The target is a plasmid stabilization protein from Bacteroidota, or possibly one domain of it. Its binding site spans helical residues, including Q12, Q23, K27, I30 and E34, strand residues, including T4, I6, L71 and Y73, and the loop at K68 and H69.

Target sequence: MGFTVIIKQSAQKQISKLPVAYQNKVKQVILALEKQPRPHGYIKLTGTDNIYRIRVGVYRIVYEIADKHLLIYIFDVEHRKDAYR

The binder, an antibody Fv, starts as: VH: DVQLQESGPSLVKPSQTLSLTCSVTGDKKGAPVLSWIRKFPGNRLEYMGYVLYEGDTGYNPSLKSRISITRDTSKNQYYLDLNSVTTEDTATYYCANYNLDYWGQGTLVTVSA VL: DIVLTQSPATLSVTPGNSVSLSCRASQSVIAFLHWYQQKSHESPRLLIKAEKTLASGIPSRFSGSGSGTDFTLSINSVETEDFGMYFCQQQLSELRTFGGGTKLEIK

Structure prediction before any mutation:
Amino acid sequence: MGFTVIIKQSAQKQISKLPVAYQNKVKQVILALEKQPRPHGYIKLTGTDNIYRIRVGVYRIVYEIADKHLLIYIFDVEHRKDAYR
Amino acid sequence: DVQLQESGPSLVKPSQTLSLTCSVTGDKKGAPVLSWIRKFPGNRLEYMGYVLYEGDTGYNPSLKSRISITRDTSKNQYYLDLNSVTTEDTATYYCANYNLDYWGQGTLVTVSA
Amino acid sequence: DIVLTQSPATLSVTPGNSVSLSCRASQSVIAFLHWYQQKSHESPRLLIKAEKTLASGIPSRFSGSGSGTDFTLSINSVETEDFGMYFCQQQLSELRTFGGGTKLEIK
Repeated sequence: MGFTVIIKQSAQKQISKLPVAYQNKVKQVILALEKQPRPHGYIKLTGTDNIYRIRVGVYRIVYEIADKHLLIYIFDVEHRKDAYR
Repeated sequence: DVQLQESGPSLVKPSQTLSLTCSVTGDKKGAPVLSWIRKFPGNRLEYMGYVLYEGDTGYNPSLKSRISITRDTSKNQYYLDLNSVTTEDTATYYCANYNLDYWGQGTLVTVSA
Repeated sequence: DIVLTQSPATLSVTPGNSVSLSCRASQSVIAFLHWYQQKSHESPRLLIKAEKTLASGIPSRFSGSGSGTDFTLSINSVETEDFGMYFCQQQLSELRTFGGGTKLEIK
């Protein structure tokens, strides 16, 4: 069960700006998604889209899963907000 | 597992359309996301583009809309069309999956008058 | 466009010696950098996935290392079967790019 991961240009730019240590952590999470698209700690965003996010330290990865096609799209890697609303 | 085989003409004249087929066999779980790559005589590799299962494509901007990658799901075949070729399009053409870990054997296409 | 620059263009080596091949990216590819071997009249073969992960069936004399923009493929004790072309390839962008290649040839 191998998913194909496509990193969209917006996420590519965001990842390139991360501190090196977080670049490495983000890489490990993205590579792991190839084998397990819903790893421990994932959050599914409700609505009509299959959008998910997963925490990497102070950052979060926002991605979409197309299960029928074994595809994952990485849309954003952004600083997460710890304060609740 | 998955096997990829390119086929098509080995000689194409300038200004014509180069048309190639990639045939997929082995895996019954649906069609792969397929890429086309070419290798020029100087050993430079160029990623040409891909087609997703549902038909969406991504093309190398350097090919300036001369390229079309399509598929026929009933035949497990993928097609490359490259319009208005010149001698600079002479290359060995490969199909491969999106991750580029399964490659066809390649087919040499010469563009010559 | 992410440009990958490989050096040297040609590397001559006596079998038994060790070599290192360089790949430099125009911007960080993080470690989504793969290495391929292509021998004459063959298709490219994946050697190293994601900077340092050895592909299935690849001998342990091959290894990868690097960071963000600078990557190295190392071959410990080159064997005669190792001669051929070596390419780096980035998988950070939606459309892949390849380095110009390094030809490994017998000295």

VH and VL are each numbered sequentially. All structures and outcomes here are model predictions, untested by experiment. Each mutant is built on the baseline, the best design so far, and compared with it.

## VH K29R

K29, in CDR-H1, has no steady contact with the target. What happens to predicted binding in the K29R mutant?

It goes up, and K29R joins the baseline. Arginine keeps the positive charge but finds no steady partner either, and VL E94 loses its packing on target I6. The contacts leave this gain unexplained.

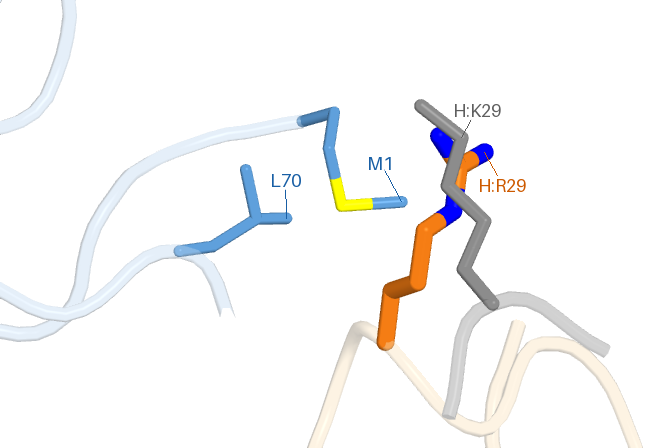
VH K29R near target M1 and L70, with the old binder laid onto the new pose; in close-ups, old side chains are gray, new ones orange and target residues blue. The close-ups each come from a single predicted structure, whose polar contacts are dashed; a bond that most other predictions lack is treated as absent in the text.

## VH V33L

V33, also in CDR-H1, packs against target L71. True or false: V33L strengthens predicted binding.

False; it gets weaker. Leucine reaches target T4 as well as L71, and VH L52 now meets target I6. Extra contact need not mean a better fit: the space may suit the more compact valine.

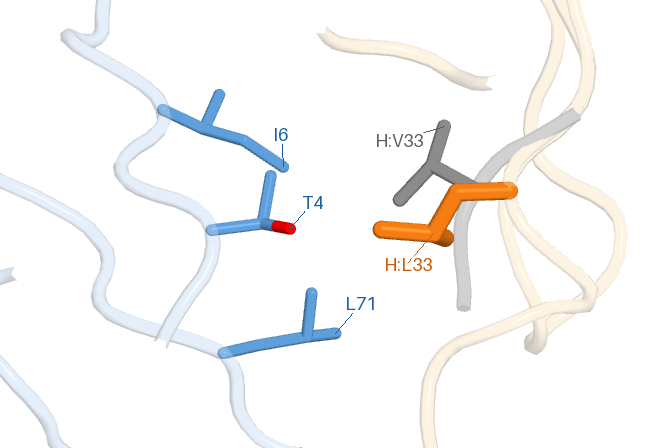
VH V33L with target T4, I6 and L71.

## VH V33F

Assume V33F puts an aromatic ring where valine rests on target L71. Is binding predicted to drop?

Yes, sharply, and the model can no longer place the antibody reliably. Valine, leucine and phenylalanine fare progressively worse as they grow, which suggests limited room here.

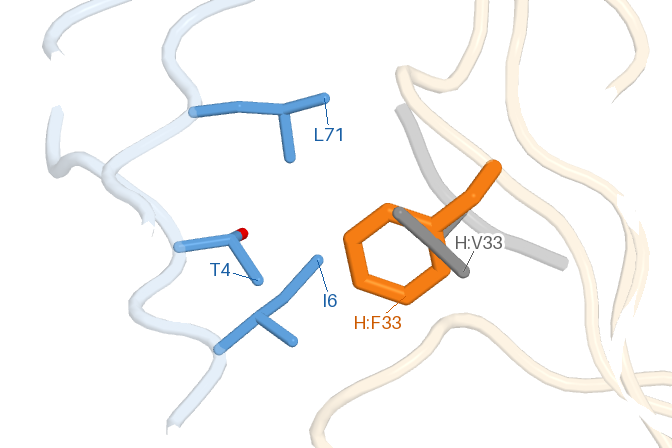
VH V33F with target T4, I6 and L71.

## VH N99T

N99, in CDR-H3, only grazes target T4. What's the predicted binding outcome of N99T?

A reduction. Threonine holds no steady contact with the target. So faint a lost contact explains little; asparagine may instead help shape the loop beside VH Y98, which packs on target T4 and I6.

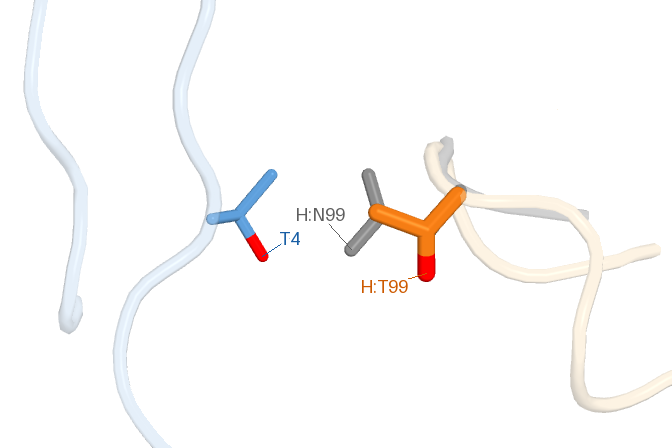
VH N99T with target T4.

## VH Y53N

Y53, in CDR-H2, lies against target H69. Where does Y53N take predicted binding?

Far down, with no dependable docking arrangement. The lost ring could matter, but asparagine's own polar amide or backbone preferences could equally be responsible.

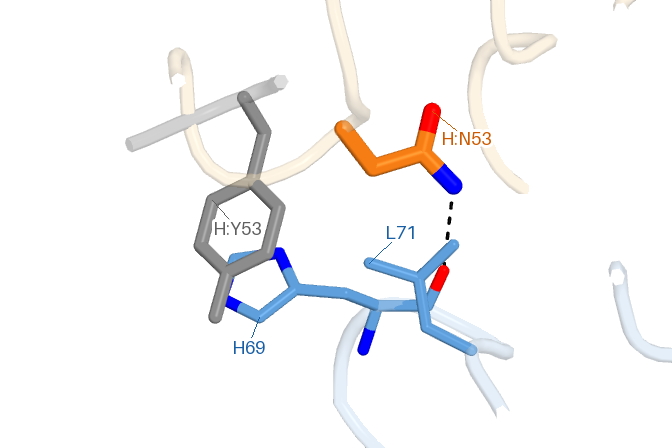
VH Y53N with target H69 and L71.

## VH N99L + VL K49R + VL S93T

VH N99 brushes target T4, the framework residue VL K49 forms a salt bridge with target E34, and VL S93 brushes target Q12. True or false: N99L + K49R + S93T improves predicted binding.

False; it becomes much weaker, and the model settles on no clear complex. Replacing N99 has hurt before, so that mutation is a suspect, but this mutant cannot separate the three.

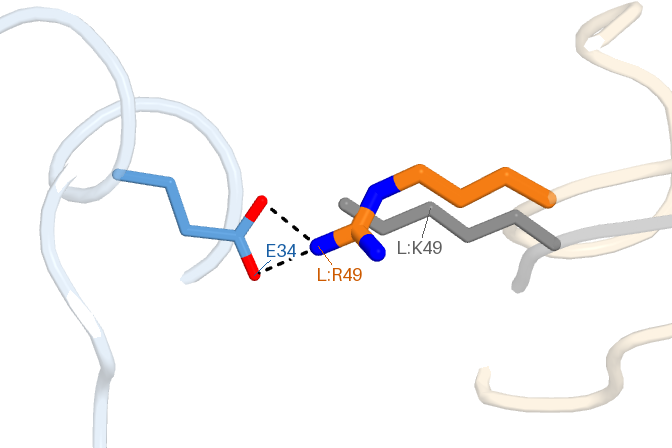
VL K49R with target E34.

## VL S93G

S93, in CDR-L3, makes only slight contact with target Q12. If S93G removes its side chain, is binding predicted to drop?

No, it is predicted to rise greatly, and S93G enters the baseline. The glycine backbone hydrogen bonds to target Q12, while VL A31 stops packing on target K27. Glycine allows backbone angles that other residues resist, which probably lets the loop meet the glutamine's amide.

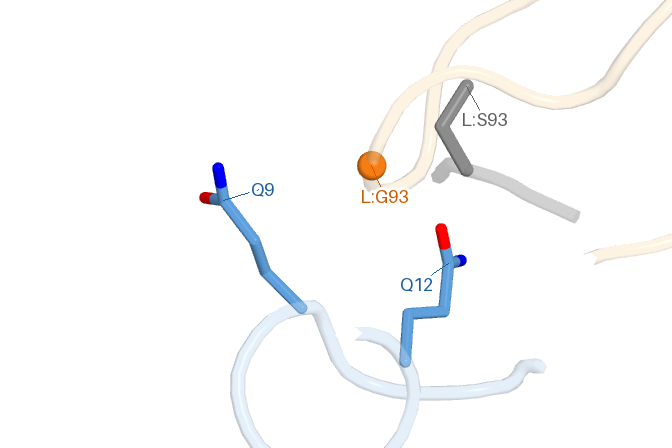
VL S93G with target Q9 and Q12.

## VH G58N + VL A31W + VL L92Y

VH G58, in CDR-H2, has no steady target contact. VL A31, in CDR-L1, hydrogen bonds through its backbone to target K27, and VL L92, in CDR-L3, skims target Q12. What does G58N + A31W + L92Y do to predicted binding?

It improves it, and all three are kept. W31 packs on target I7, K27 and I30, Y92 lightly touches target Q9 and Q12, and N58 still has no steady partner. VL E94 loses packing on target K8. Tryptophan's broad ring plausibly suits the isoleucines and the lysine's hydrocarbon stem, though no single mutation can be credited.

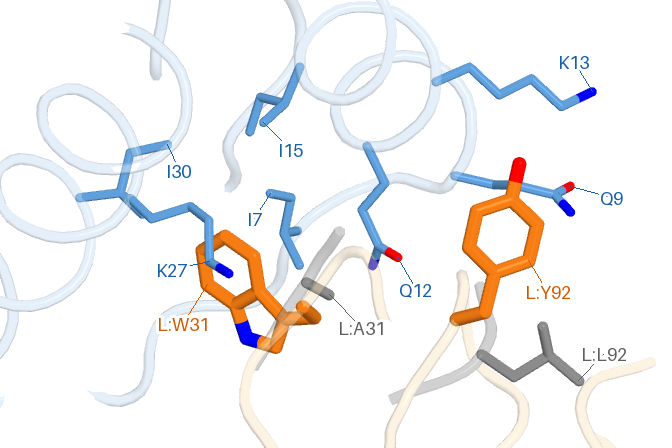
VL A31W + L92Y with target I7, Q9, Q12, K13, I15, K27 and I30.

## VH L52F + VH E54L + VL K49D

In CDR-H2, L52 packs on target Y73 and E54 just reaches it; VL K49 pairs with target E34. What happens to predicted binding with L52F + E54L + K49D?

It falls steeply. F52 packs on target L71 instead of Y73, L54 has no steady contact, and D49 puts a negative charge beside target E34. Trading a salt bridge for repulsion is a likely cause, although the VH mutations may contribute.

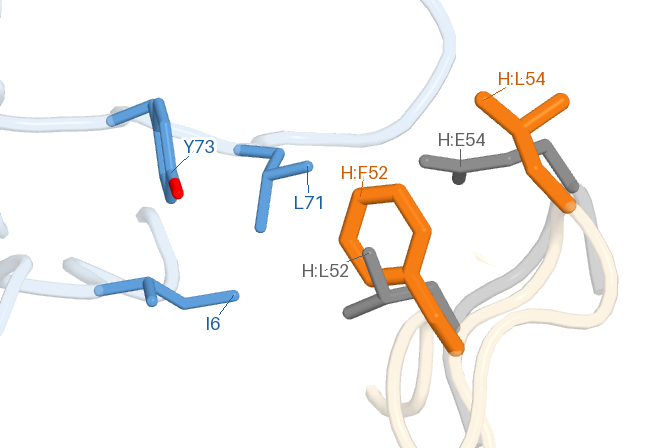
VH L52F + E54L with target I6, L71 and Y73.

## VL I30L

VL I30, in CDR-L1, packs on target Q12 and S16, and its backbone hydrogen bonds to target K27. True or false: I30L strengthens predicted binding.

False; it is essentially unchanged, so isoleucine stays. Leucine packs on target I15 and S16, and its neighbors rearrange: VL W31 trades target I7 and I30 for I15, while VL F32 trades target K27 for I7. The helical surface seems to accept either isomer.

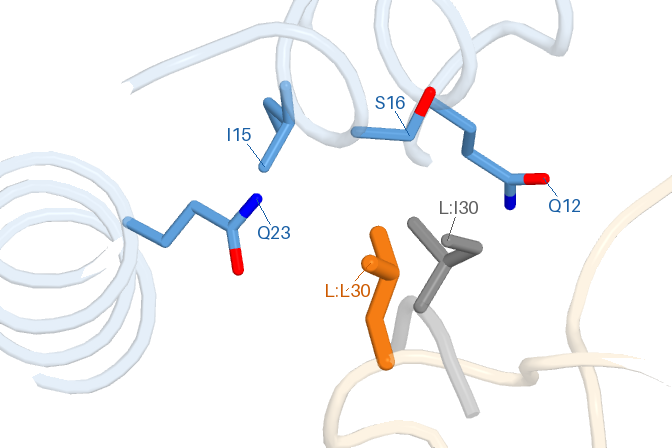
VL I30L with target Q12, I15, S16 and Q23.

## VH L52E

Assume L52E places a charge where leucine packs on target Y73. Is binding predicted to drop?

No, it is predicted to stay level, and the baseline stands. Glutamate packs on target I6 and Y73, hydrogen bonds to Y73 and forms a salt bridge with target K8. The cost of drawing a carboxylate out of water may cancel these gains.

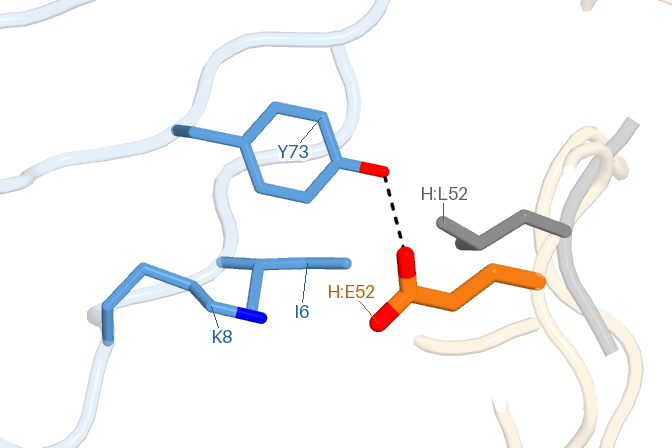
VH L52E with target I6, K8 and Y73.

## VH Y53T

Y53 still packs on target H69. What's the predicted outcome of Y53T?

No meaningful shift, and tyrosine is retained. Threonine hardly reaches target H69, so the ring appears dispensable in this baseline. The earlier collapse with Y53N may reflect asparagine itself, or a design that had less support from VL.

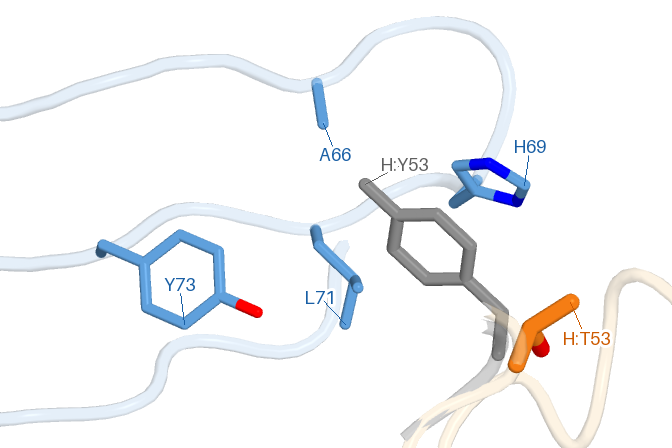
VH Y53T with target A66, H69, L71 and Y73.

## VH D27M

VH D27, in CDR-H1, rests against target M1. How does predicted binding respond to D27M?

It stays put, so the mutation is left behind. Methionine makes only a glancing contact with target M1. Chain ends are often mobile, and this one may offer little for a hydrophobic side chain to hold.

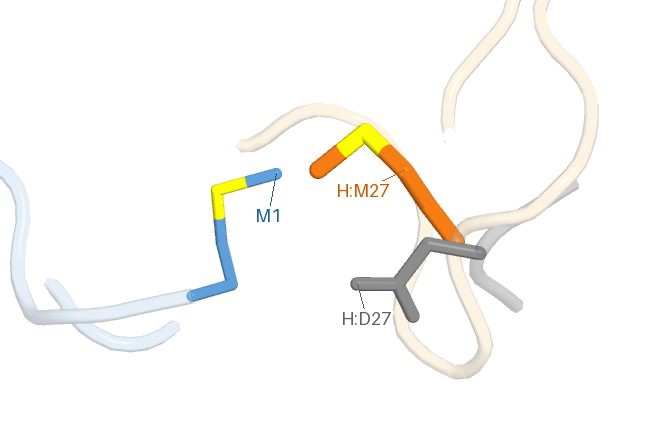
VH D27M with target M1.

## VL Q91S

Q91, in CDR-L3, lightly touches target I7 and Q12. True or false: Q91S strengthens predicted binding.

True, it improves, and Q91S joins the baseline. The serine backbone hydrogen bonds to target Q12. VL I30 and W31 both gain packing on target Q23, and W31 hydrogen bonds to that residue's backbone. In exchange, VL I30 gives up its contacts with target Q12 and K27, and W31 leaves target I7. A smaller side chain may let both loops settle better against the helices.

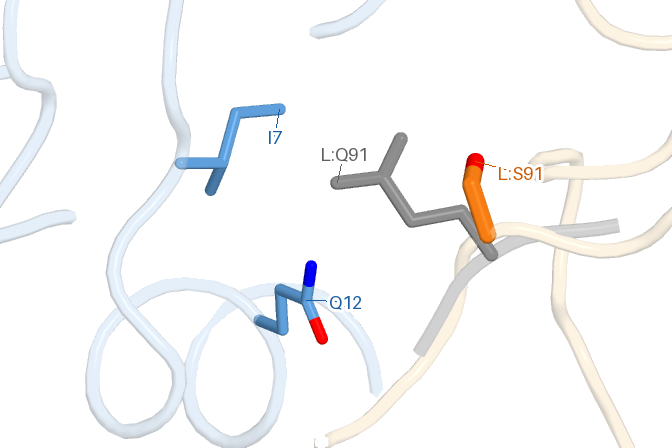
VL Q91S with target I7 and Q12.

## VH G30R

G30, in CDR-H1, has no steady target contact. Suppose G30R gives it a long, charged side chain. Is binding predicted to drop?

No, it should hold level, and glycine stays. Arginine merely brushes target M1 and G2, probably remaining mostly in water.

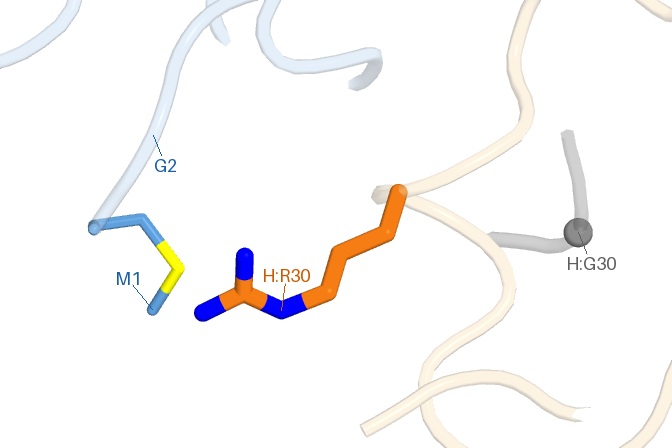
VH G30R near target M1 and G2, with the old binder laid onto the new pose.

## VH K28P

K28, in the same loop, also lacks a steady partner on the target. What's the predicted binding outcome of K28P?

No real change, so the baseline remains. Proline makes no steady contact either. The loop apparently tolerates both a stiffer backbone and the loss of this charge.

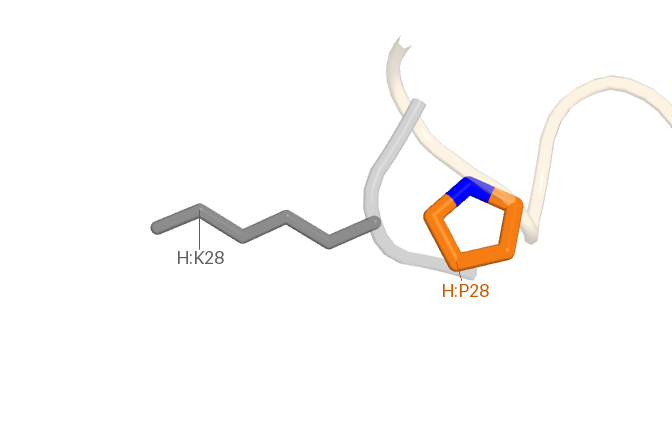
VH K28P, with the old binder laid onto the new pose and no target residue close enough to draw.

## VH G30R + VH L52E + VL K52T

Neither VH G30 nor VL K52, in CDR-L2, has a steady target contact, and VH L52 now just grazes target I6 and Y73. What happens to predicted binding with G30R + L52E + K52T?

It stays about the same, and none is adopted. R30 finds no steady partner, E52 packs on and hydrogen bonds to target Y73, and T52 hydrogen bonds to target K27. VH P32 also gains packing on target T4. The new hydrogen bonds may simply replace ones made with water.

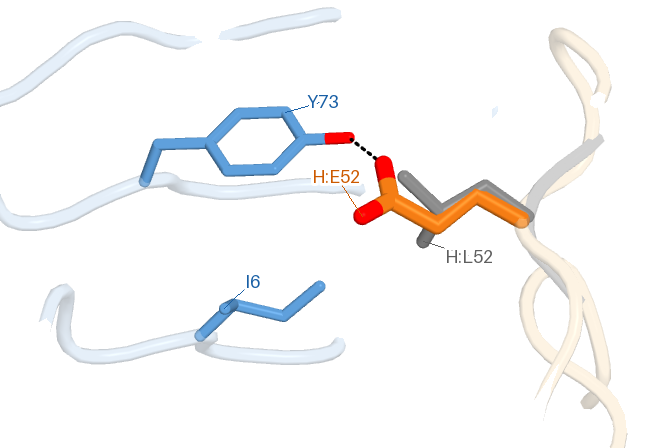
VH L52E with target I6 and Y73.

## VH A31V

VH A31, in CDR-H1, has no steady contact with the target. True or false: A31V strengthens predicted binding.

False; it is essentially unchanged, and alanine stays. Valine gains no steady contact, so its added bulk likely has nothing to cover. VL W31 loses packing on target I30, with no evident penalty.

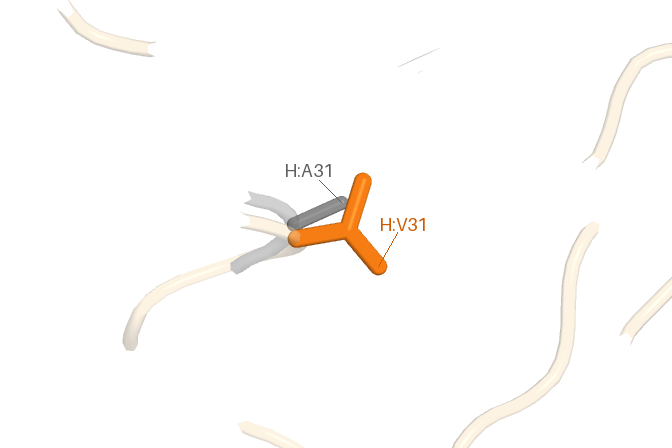
VH A31V, with no target residue close enough to draw.

## What the predictions favor

The best design is the baseline reached with VL Q91S, carrying VH K29R + G58N and VL A31W + Q91S + L92Y + S93G. Its modelled interface is confident, and it is predicted to bind far better than the starting antibody.

Final sequence: VH: DVQLQESGPSLVKPSQTLSLTCSVTGDKRGAPVLSWIRKFPGNRLEYMGYVLYEGDTNYNPSLKSRISITRDTSKNQYYLDLNSVTTEDTATYYCANYNLDYWGQGTLVTVSA VL: DIVLTQSPATLSVTPGNSVSLSCRASQSVIWFLHWYQQKSHESPRLLIKAEKTLASGIPSRFSGSGSGTDFTLSINSVETEDFGMYFCQQSYGELRTFGGGTKLEIK

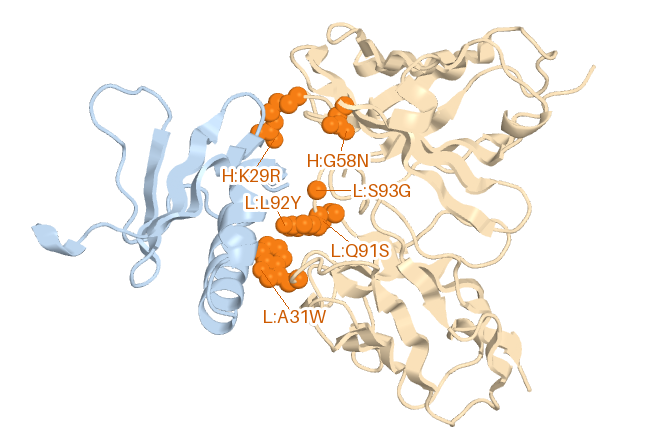
The whole final complex, with the target pale blue, the binder pale orange and side chains that differ from the start as orange spheres.

On the helices, the predictions favor small residues at VL 91 and 93, serine and glycine, whose backbones hydrogen bond to target Q12. Beside them, they favor hydrophobic cover: isoleucine or leucine at VL 30 against target I15 and S16, and aromatic rings at VL 31 and 32, with W31 on target Q23, K27 and I30 and F32 on target I7 and Q12. Charges are complementary, with VL K49 opposite target E34 and VL E51 opposite target K27.

On the strands and loop, VH Y98 covers target T4 and I6, VH P32 and Y53 pack on target L71, and VH R29 ends up against target L70. Y53 also meets target H69, though threonine can stand in for it. The predictions favor keeping a compact valine at VH 33 and asparagine at VH 99.

They argue against extra bulk at VH 33, asparagine at VH 53 and, less directly, an acidic residue facing target E34. Reaching for the target's N-terminus or adding polar contacts around target Y73 brings no predicted gain.